# Side-chain recognition between a nanobody and a BrnT family toxin

The target is a bacterial BrnT family toxin.

Target sequence: MALEFEWDENKATANYQKHGISFDEAKTVFNDPFSLTIADPQHSLDEDRYIDIGLSAKGRILVIVYTERKSKIRIISCRQATAREQSTYEQQ

Starting nanobody, numbered sequentially along its chain: QLQLVESGGGLVQAGGSMRLSCAASGTFIPNVMGWHRQAPGKQRELVAKIDRFSTEYDDSVKGRFTISRDNTKNTVYLQMNSLKVEDTAVYYCAAALNWYEGFDYWGQGTQVTVSS

The two are predicted to dock like this:
């Protein structure tokens, strides 16, 4: 029962520079049994994107944008949840 | 909020096949979806469930029924083959937002009637 992850290393570096969150931390959200998933109905139709809101191994509530590819999860971006998003997570 | 709408039920002869669909609508994609059924005078029972990691089936339907889902359409399916009269029931779609809790959201049900 192990998920496999992939990502673009240049995007991971840029995301860390912008948001201070590594994709290695982001993937830990997928072990949170209370995480919430939202479809991301973006303008692009070449890949379906999803958003998870959940608790990381470092104890932060994160928002993760990702796609599913051939049994792998491809992480696109991550950031800390806003106060509203954190409230949504906590009040579920 | 999450709303579940079943479709695909009806009348089928024993030995036949039928596919049920359940579309979920709402802000969140449920992490667990499943099918339950209730025959007249009997308790509701789990038929099949699916989450990110696995599928699970009641022993009475293993090898005959297959659950699958399409997250792009937020829809779960139940393919029912080799139907028996004993499969006659109202079939309910069910969902949970996370893996920790039991099913919290239920559809209105769709009748499946298997005639001999």

All structures and binding outcomes described here are computed predictions, not measurements.

## F28E

The F28E mutant is a poorer predicted binder than the starting design, which remains the running best. In the binder's CDR1, F28 rests against target L36, I38 and T88. With glutamate there, the nanobody cannot be placed reliably, probably because a charged group is costly to bury on this largely nonpolar patch.

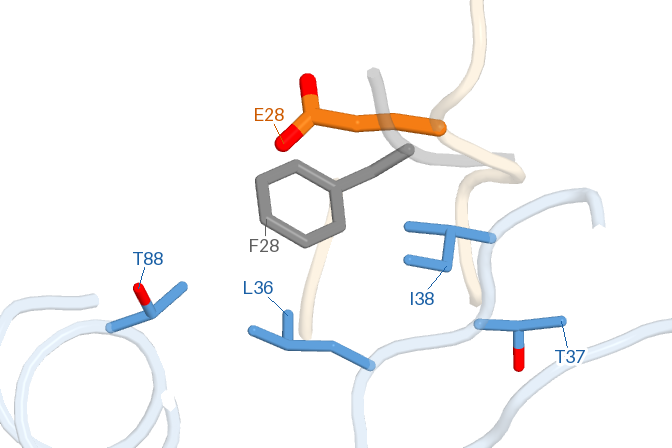
F28E, with the old side chain in gray, the new one in orange, and target L36, T37, I38 and T88 in blue. The close-ups each come from a single predicted structure, whose polar contacts are dashed; only those that persist from model to model count as bonds in the text.

## W99T

W99T, in CDR3, is predicted to be harmless but brings no gain and is not kept. Threonine gives up the tryptophan's packing against target D32 and P33 while preserving the backbone hydrogen bond to P33. The large ring therefore seems dispensable.

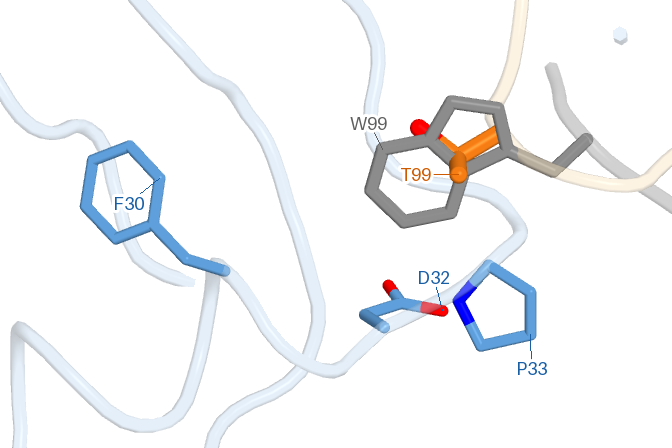
W99T beside target F30, D32 and P33.

## F28L

With F28L the modelled interaction gets weaker, and F28 stays. The ring's contacts with target L36, I38 and T88 give way to an uncertain binding geometry. Leucine is also nonpolar, so the patch appears to need suitable reach or shape as well as hydrophobicity.

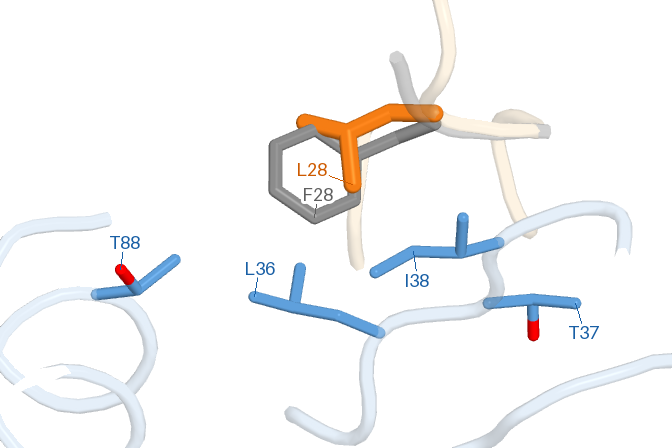
F28L near target L36, T37, I38 and T88.

## T27W/R52I

The T27W/R52I pair is computed to be unfavorable and is dropped. T27 in CDR1 only grazes target T37 and I38, whereas R52 in CDR2 lies against target L3, hydrogen-bonds to Y66 and forms a salt bridge with the target's D52. The mutant has no dependable placement, and neither edit can be blamed separately.

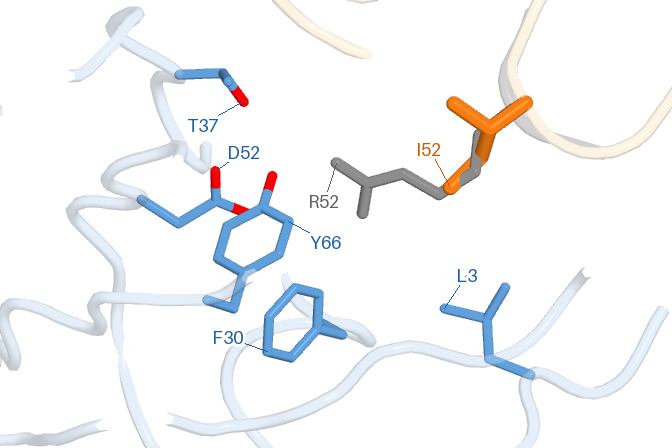
R52I, laid onto the earlier design's pose, with target L3, F30, T37, D52 and Y66.

## Y100G

Y100G gives a better predicted binder and becomes the running best. The CDR3 tyrosine packs against target P33 and F34; glycine instead makes a backbone hydrogen bond with P33. Glycine permits conformations that other residues disfavor, which may let the loop bring its main chain up to the target.

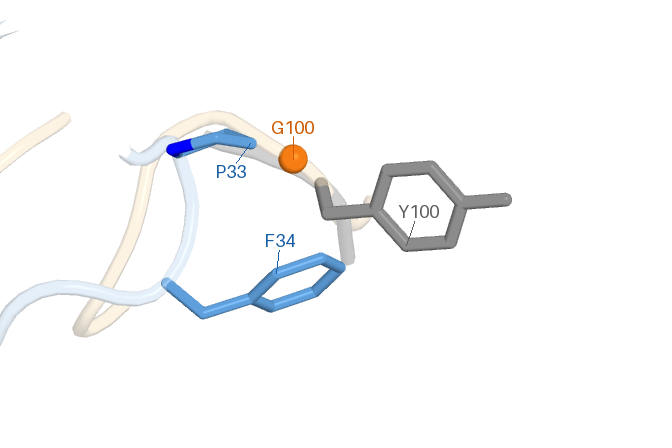
Y100G beside target P33 and F34.

## N31T

N31T is predicted to be harmful and is not carried forward. In CDR1, N31 hydrogen-bonds to the backbone of target S35 and to T37, while the threonine mutant yields no trustworthy complex. A shorter, branched side chain may be unable to reach the same partners.

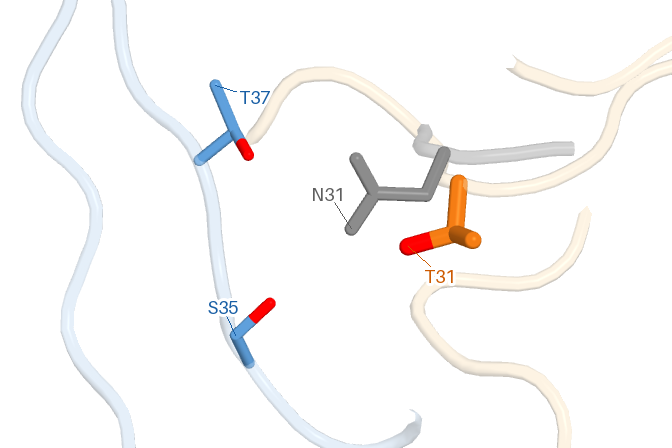
N31T next to target S35 and T37.

## N98W

The modelled interaction gets much weaker with N98W, so the running best stands. N98 in CDR3 sits against target P33 and F34 and hydrogen-bonds to Q92. Tryptophan leaves the nanobody's position unresolved, plausibly because its ring crowds the site and cannot reproduce the amide's hydrogen bond.

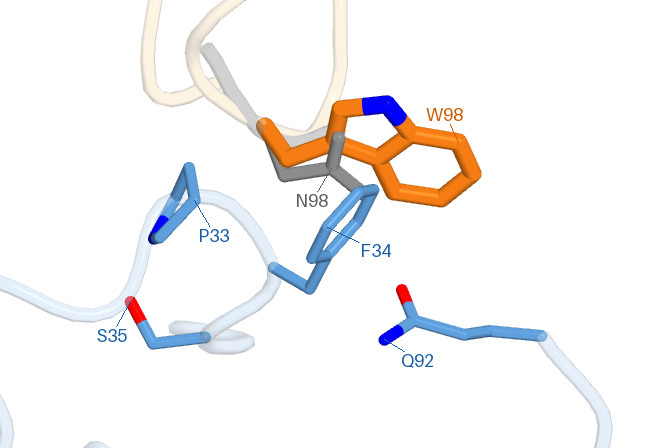
N98W among target P33, F34, S35 and Q92.

## E101M

E101M is computed to be favorable and joins Y100G in the running best. The CDR3 glutamate hardly reaches target F34, but methionine packs against it, and binder L97 gains contact with target L36. A flexible, nonpolar side chain is likely a better neighbor for the phenyl ring than a carboxylate.

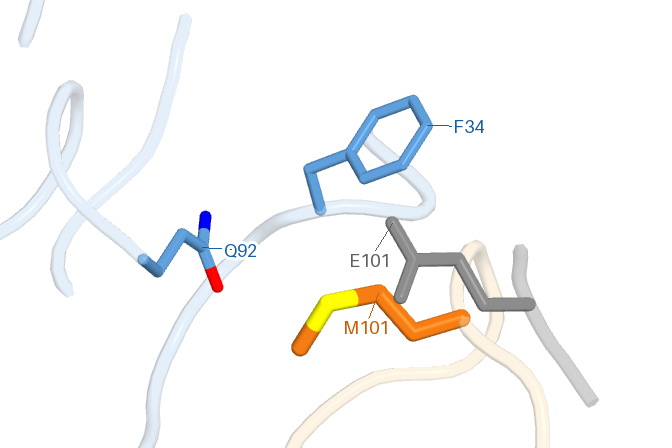
E101M with target F34 and Q92.

## F28N/N31Y

The F28N/N31Y mutant is a far poorer predicted binder and is set aside. The edits replace both the ring covering target L36 and I38 and the amide bonding to target S35 and T37, and no reliable arrangement emerges. Lost nonpolar packing and added bulk could each contribute.

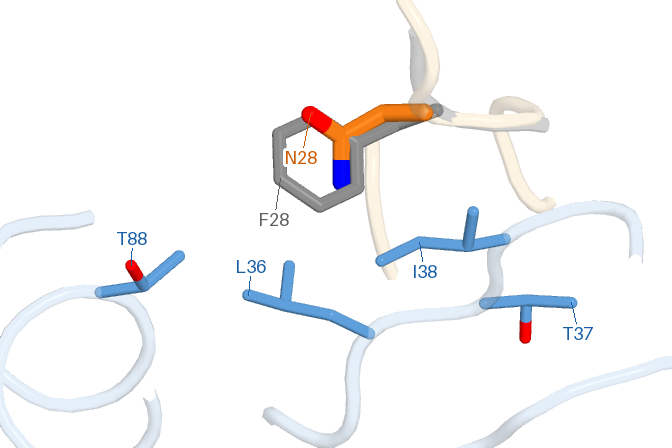
F28N near target L36, T37, I38 and T88.

## N31K/W99M

With N31K/W99M the modelled interaction gets stronger, and both edits enter the running best. Lysine keeps the hydrogen bonds to target T37 and the S35 backbone, and adds a bond to the S35 side chain. Methionine preserves the tryptophan's packing and backbone bond with target P33.

Elsewhere, binder R52 loses its bonds to target T37 and D52, and binder N98 loses its packing against target P33. Lysine's longer reach may explain the net gain, but the pair does not isolate either edit.

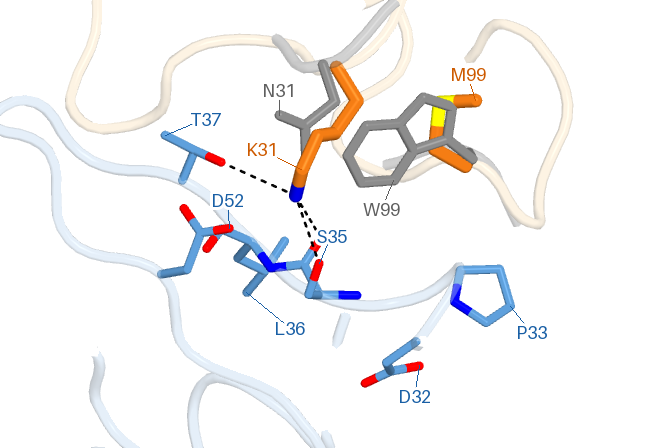
N31K/W99M with target D32, P33, S35, L36, T37 and D52.

## R52N/L97W

R52N/L97W is computed to be strongly unfavorable and is not retained. In the running best, R52 touches target L3, hydrogen-bonds to Y66 and pairs with E68, while L97 in CDR3 only brushes target S35 and L36. The mutant's placement is too uncertain to distinguish lost arginine contacts from crowding by tryptophan.

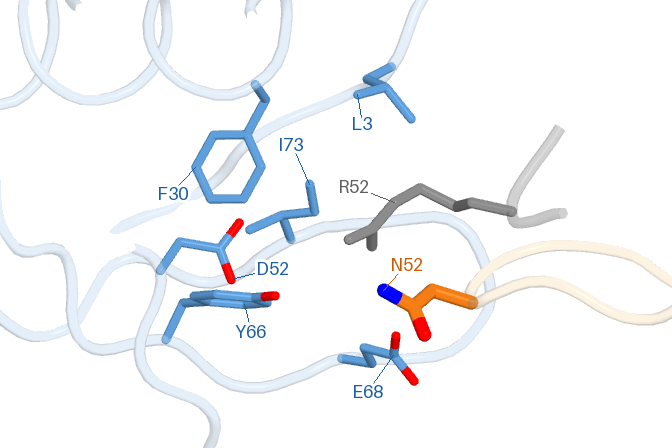
R52N among target L3, F30, D52, Y66, E68 and I73.

## M99S

M99S makes a poorer predicted binder, so methionine stays. Serine holds the backbone bond to target P33 but loses the packing, and new contacts from binder R52, F53 and N71 apparently do not compensate. Packing may matter more in the present loop, since threonine loses it without penalty in the starting design.

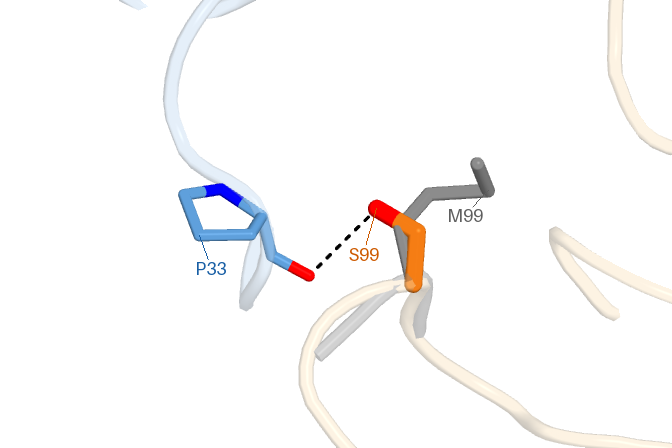
M99S beside target P33.

## F28M

F28M leaves the modelled interaction about the same, and the running best keeps F28. Methionine still covers target L36 and I38 but misses T88, while binder T27 gains a backbone bond with target A39. Its flexible, unbranched chain may fit this patch in a way that leucine cannot.

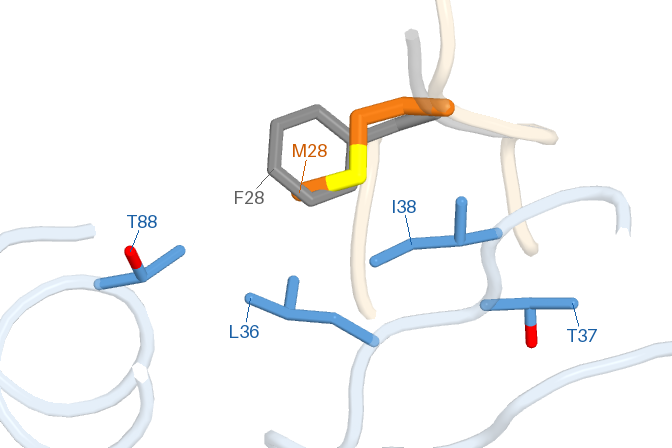
F28M near target L36, T37, I38 and T88.

## T27Q/K31H

T27Q/K31H is computed to be neutral and is not adopted. Glutamine loosens the threonine's packing against target I38. Histidine maintains hydrogen bonds to target T37 and the S35 backbone, which suggests that it can stand in for lysine. Meanwhile, binder R52 moves its salt bridge from target E68 to target D52 and picks up F30 and T37.

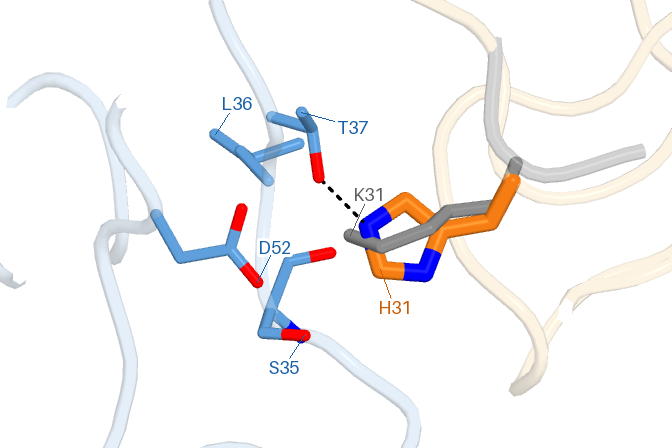
K31H with target S35, L36, T37 and D52.

## R52D/G100L

R52D/G100L is predicted to be very harmful and is discarded. The binder's new aspartate puts a negative charge near target E68, where arginine offers a salt bridge, although binder K73 now pairs with E68. Leucine exchanges glycine's backbone bond to target P33 for packing against P33 and F34. Repulsion and the lost bond are both plausible causes.

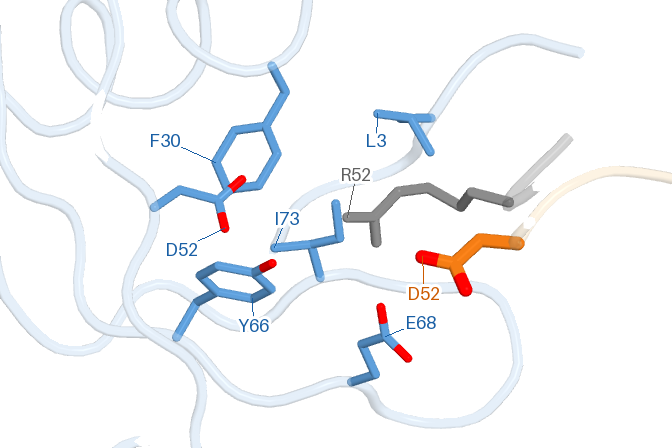
Binder edit R52D among target L3, F30, D52, Y66, E68 and I73.

## R52N

On its own, R52N is predicted to be harmless, and the running best is unchanged. Asparagine makes no lasting contact in place of those with target L3, Y66 and E68, but framework K73 of the binder forms a salt bridge with E68 and may compensate. This points to L97W, alone or in combination, as the liability in R52N/L97W.

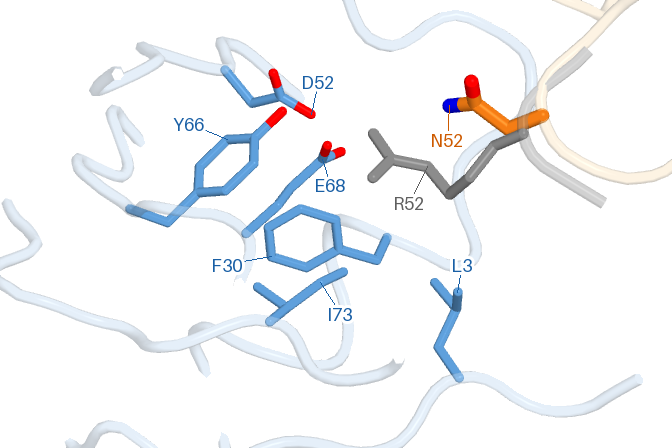
R52N with target L3, F30, D52, Y66, E68 and I73.

## F28Y/M101I

The modelled interaction gets weaker with F28Y/M101I, and neither edit is kept. Tyrosine stays on target L36 and I38 but loses T88, while isoleucine fails to sustain methionine's contact with target F34. The added hydroxyl, the shorter reach of isoleucine, or both could be responsible.

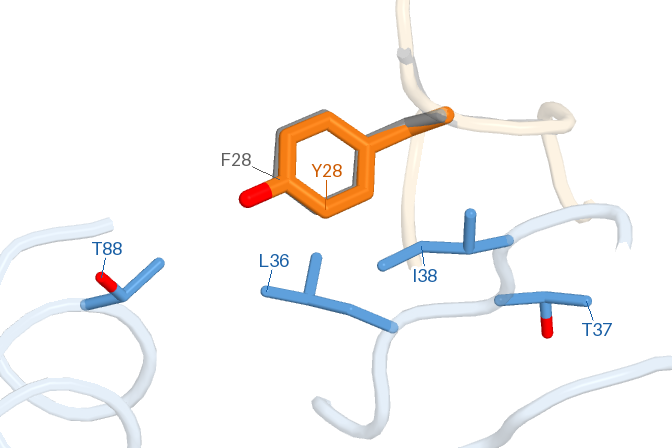
F28Y near target L36, T37, I38 and T88.

## T27Q

T27Q alone gives neither a better nor a poorer predicted binder, so T27 remains. Threonine packs against target I38, whereas glutamine merely skims T37, I38 and A39. That packing appears to contribute little.

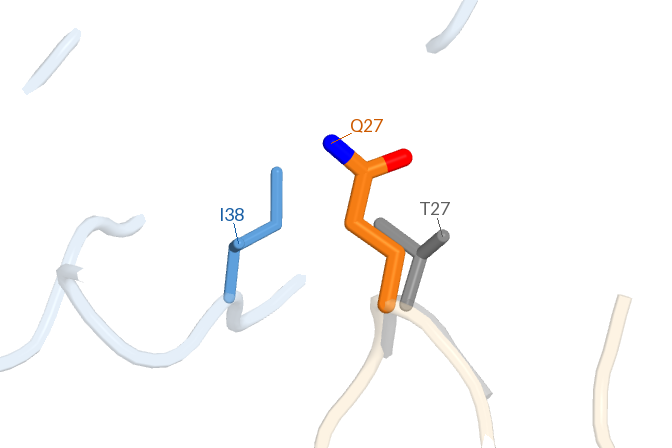
T27Q beside target I38.

## What the target wants from a binder

The best design overall carries N31K/W99M/Y100G/E101M. It is a far better predicted binder than the start, with moderate confidence in its modelled interface.

Final sequence: QLQLVESGGGLVQAGGSMRLSCAASGTFIPKVMGWHRQAPGKQRELVAKIDRFSTEYDDSVKGRFTISRDNTKNTVYLQMNSLKVEDTAVYYCAAALNMGMGFDYWGQGTQVTVSS

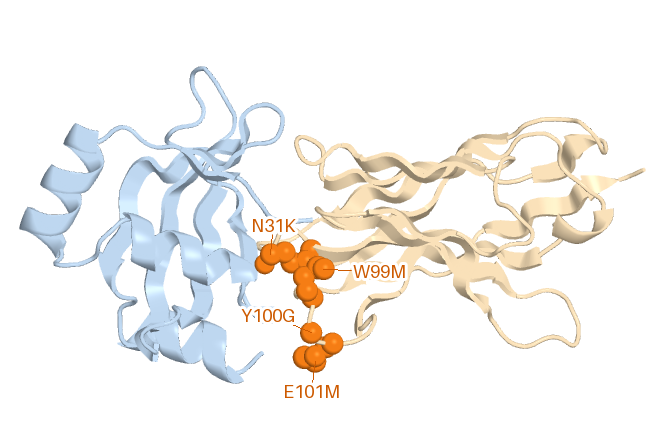
The final complex, with the target in pale blue, the binder in pale orange, and side chains that differ from the start as orange spheres.

In CDR1, the predictions favor phenylalanine or methionine at position 28, covering target L36 and I38. Binder I29, never varied here, pairs its backbone with target T37 and packs against I38, A39 and Y50. Position 31 suits a hydrogen-bonding side chain that reaches target S35 and T37, such as lysine or histidine.

In CDR3, they favor a close fit around target P33 and F34: asparagine at 98 bonding to target Q92, methionine at 99 and glycine at 100 bonding through their backbones to P33, and methionine at 101 against F34. Elsewhere, binder position 27 tolerates glutamine and 52 tolerates asparagine.

The predictions disfavor glutamate or leucine at binder position 28, threonine at 31, tryptophan at 98 and serine at 99. On the less direct evidence of paired edits, they also caution against tryptophan at 97 and a negative charge at 52, facing target E68.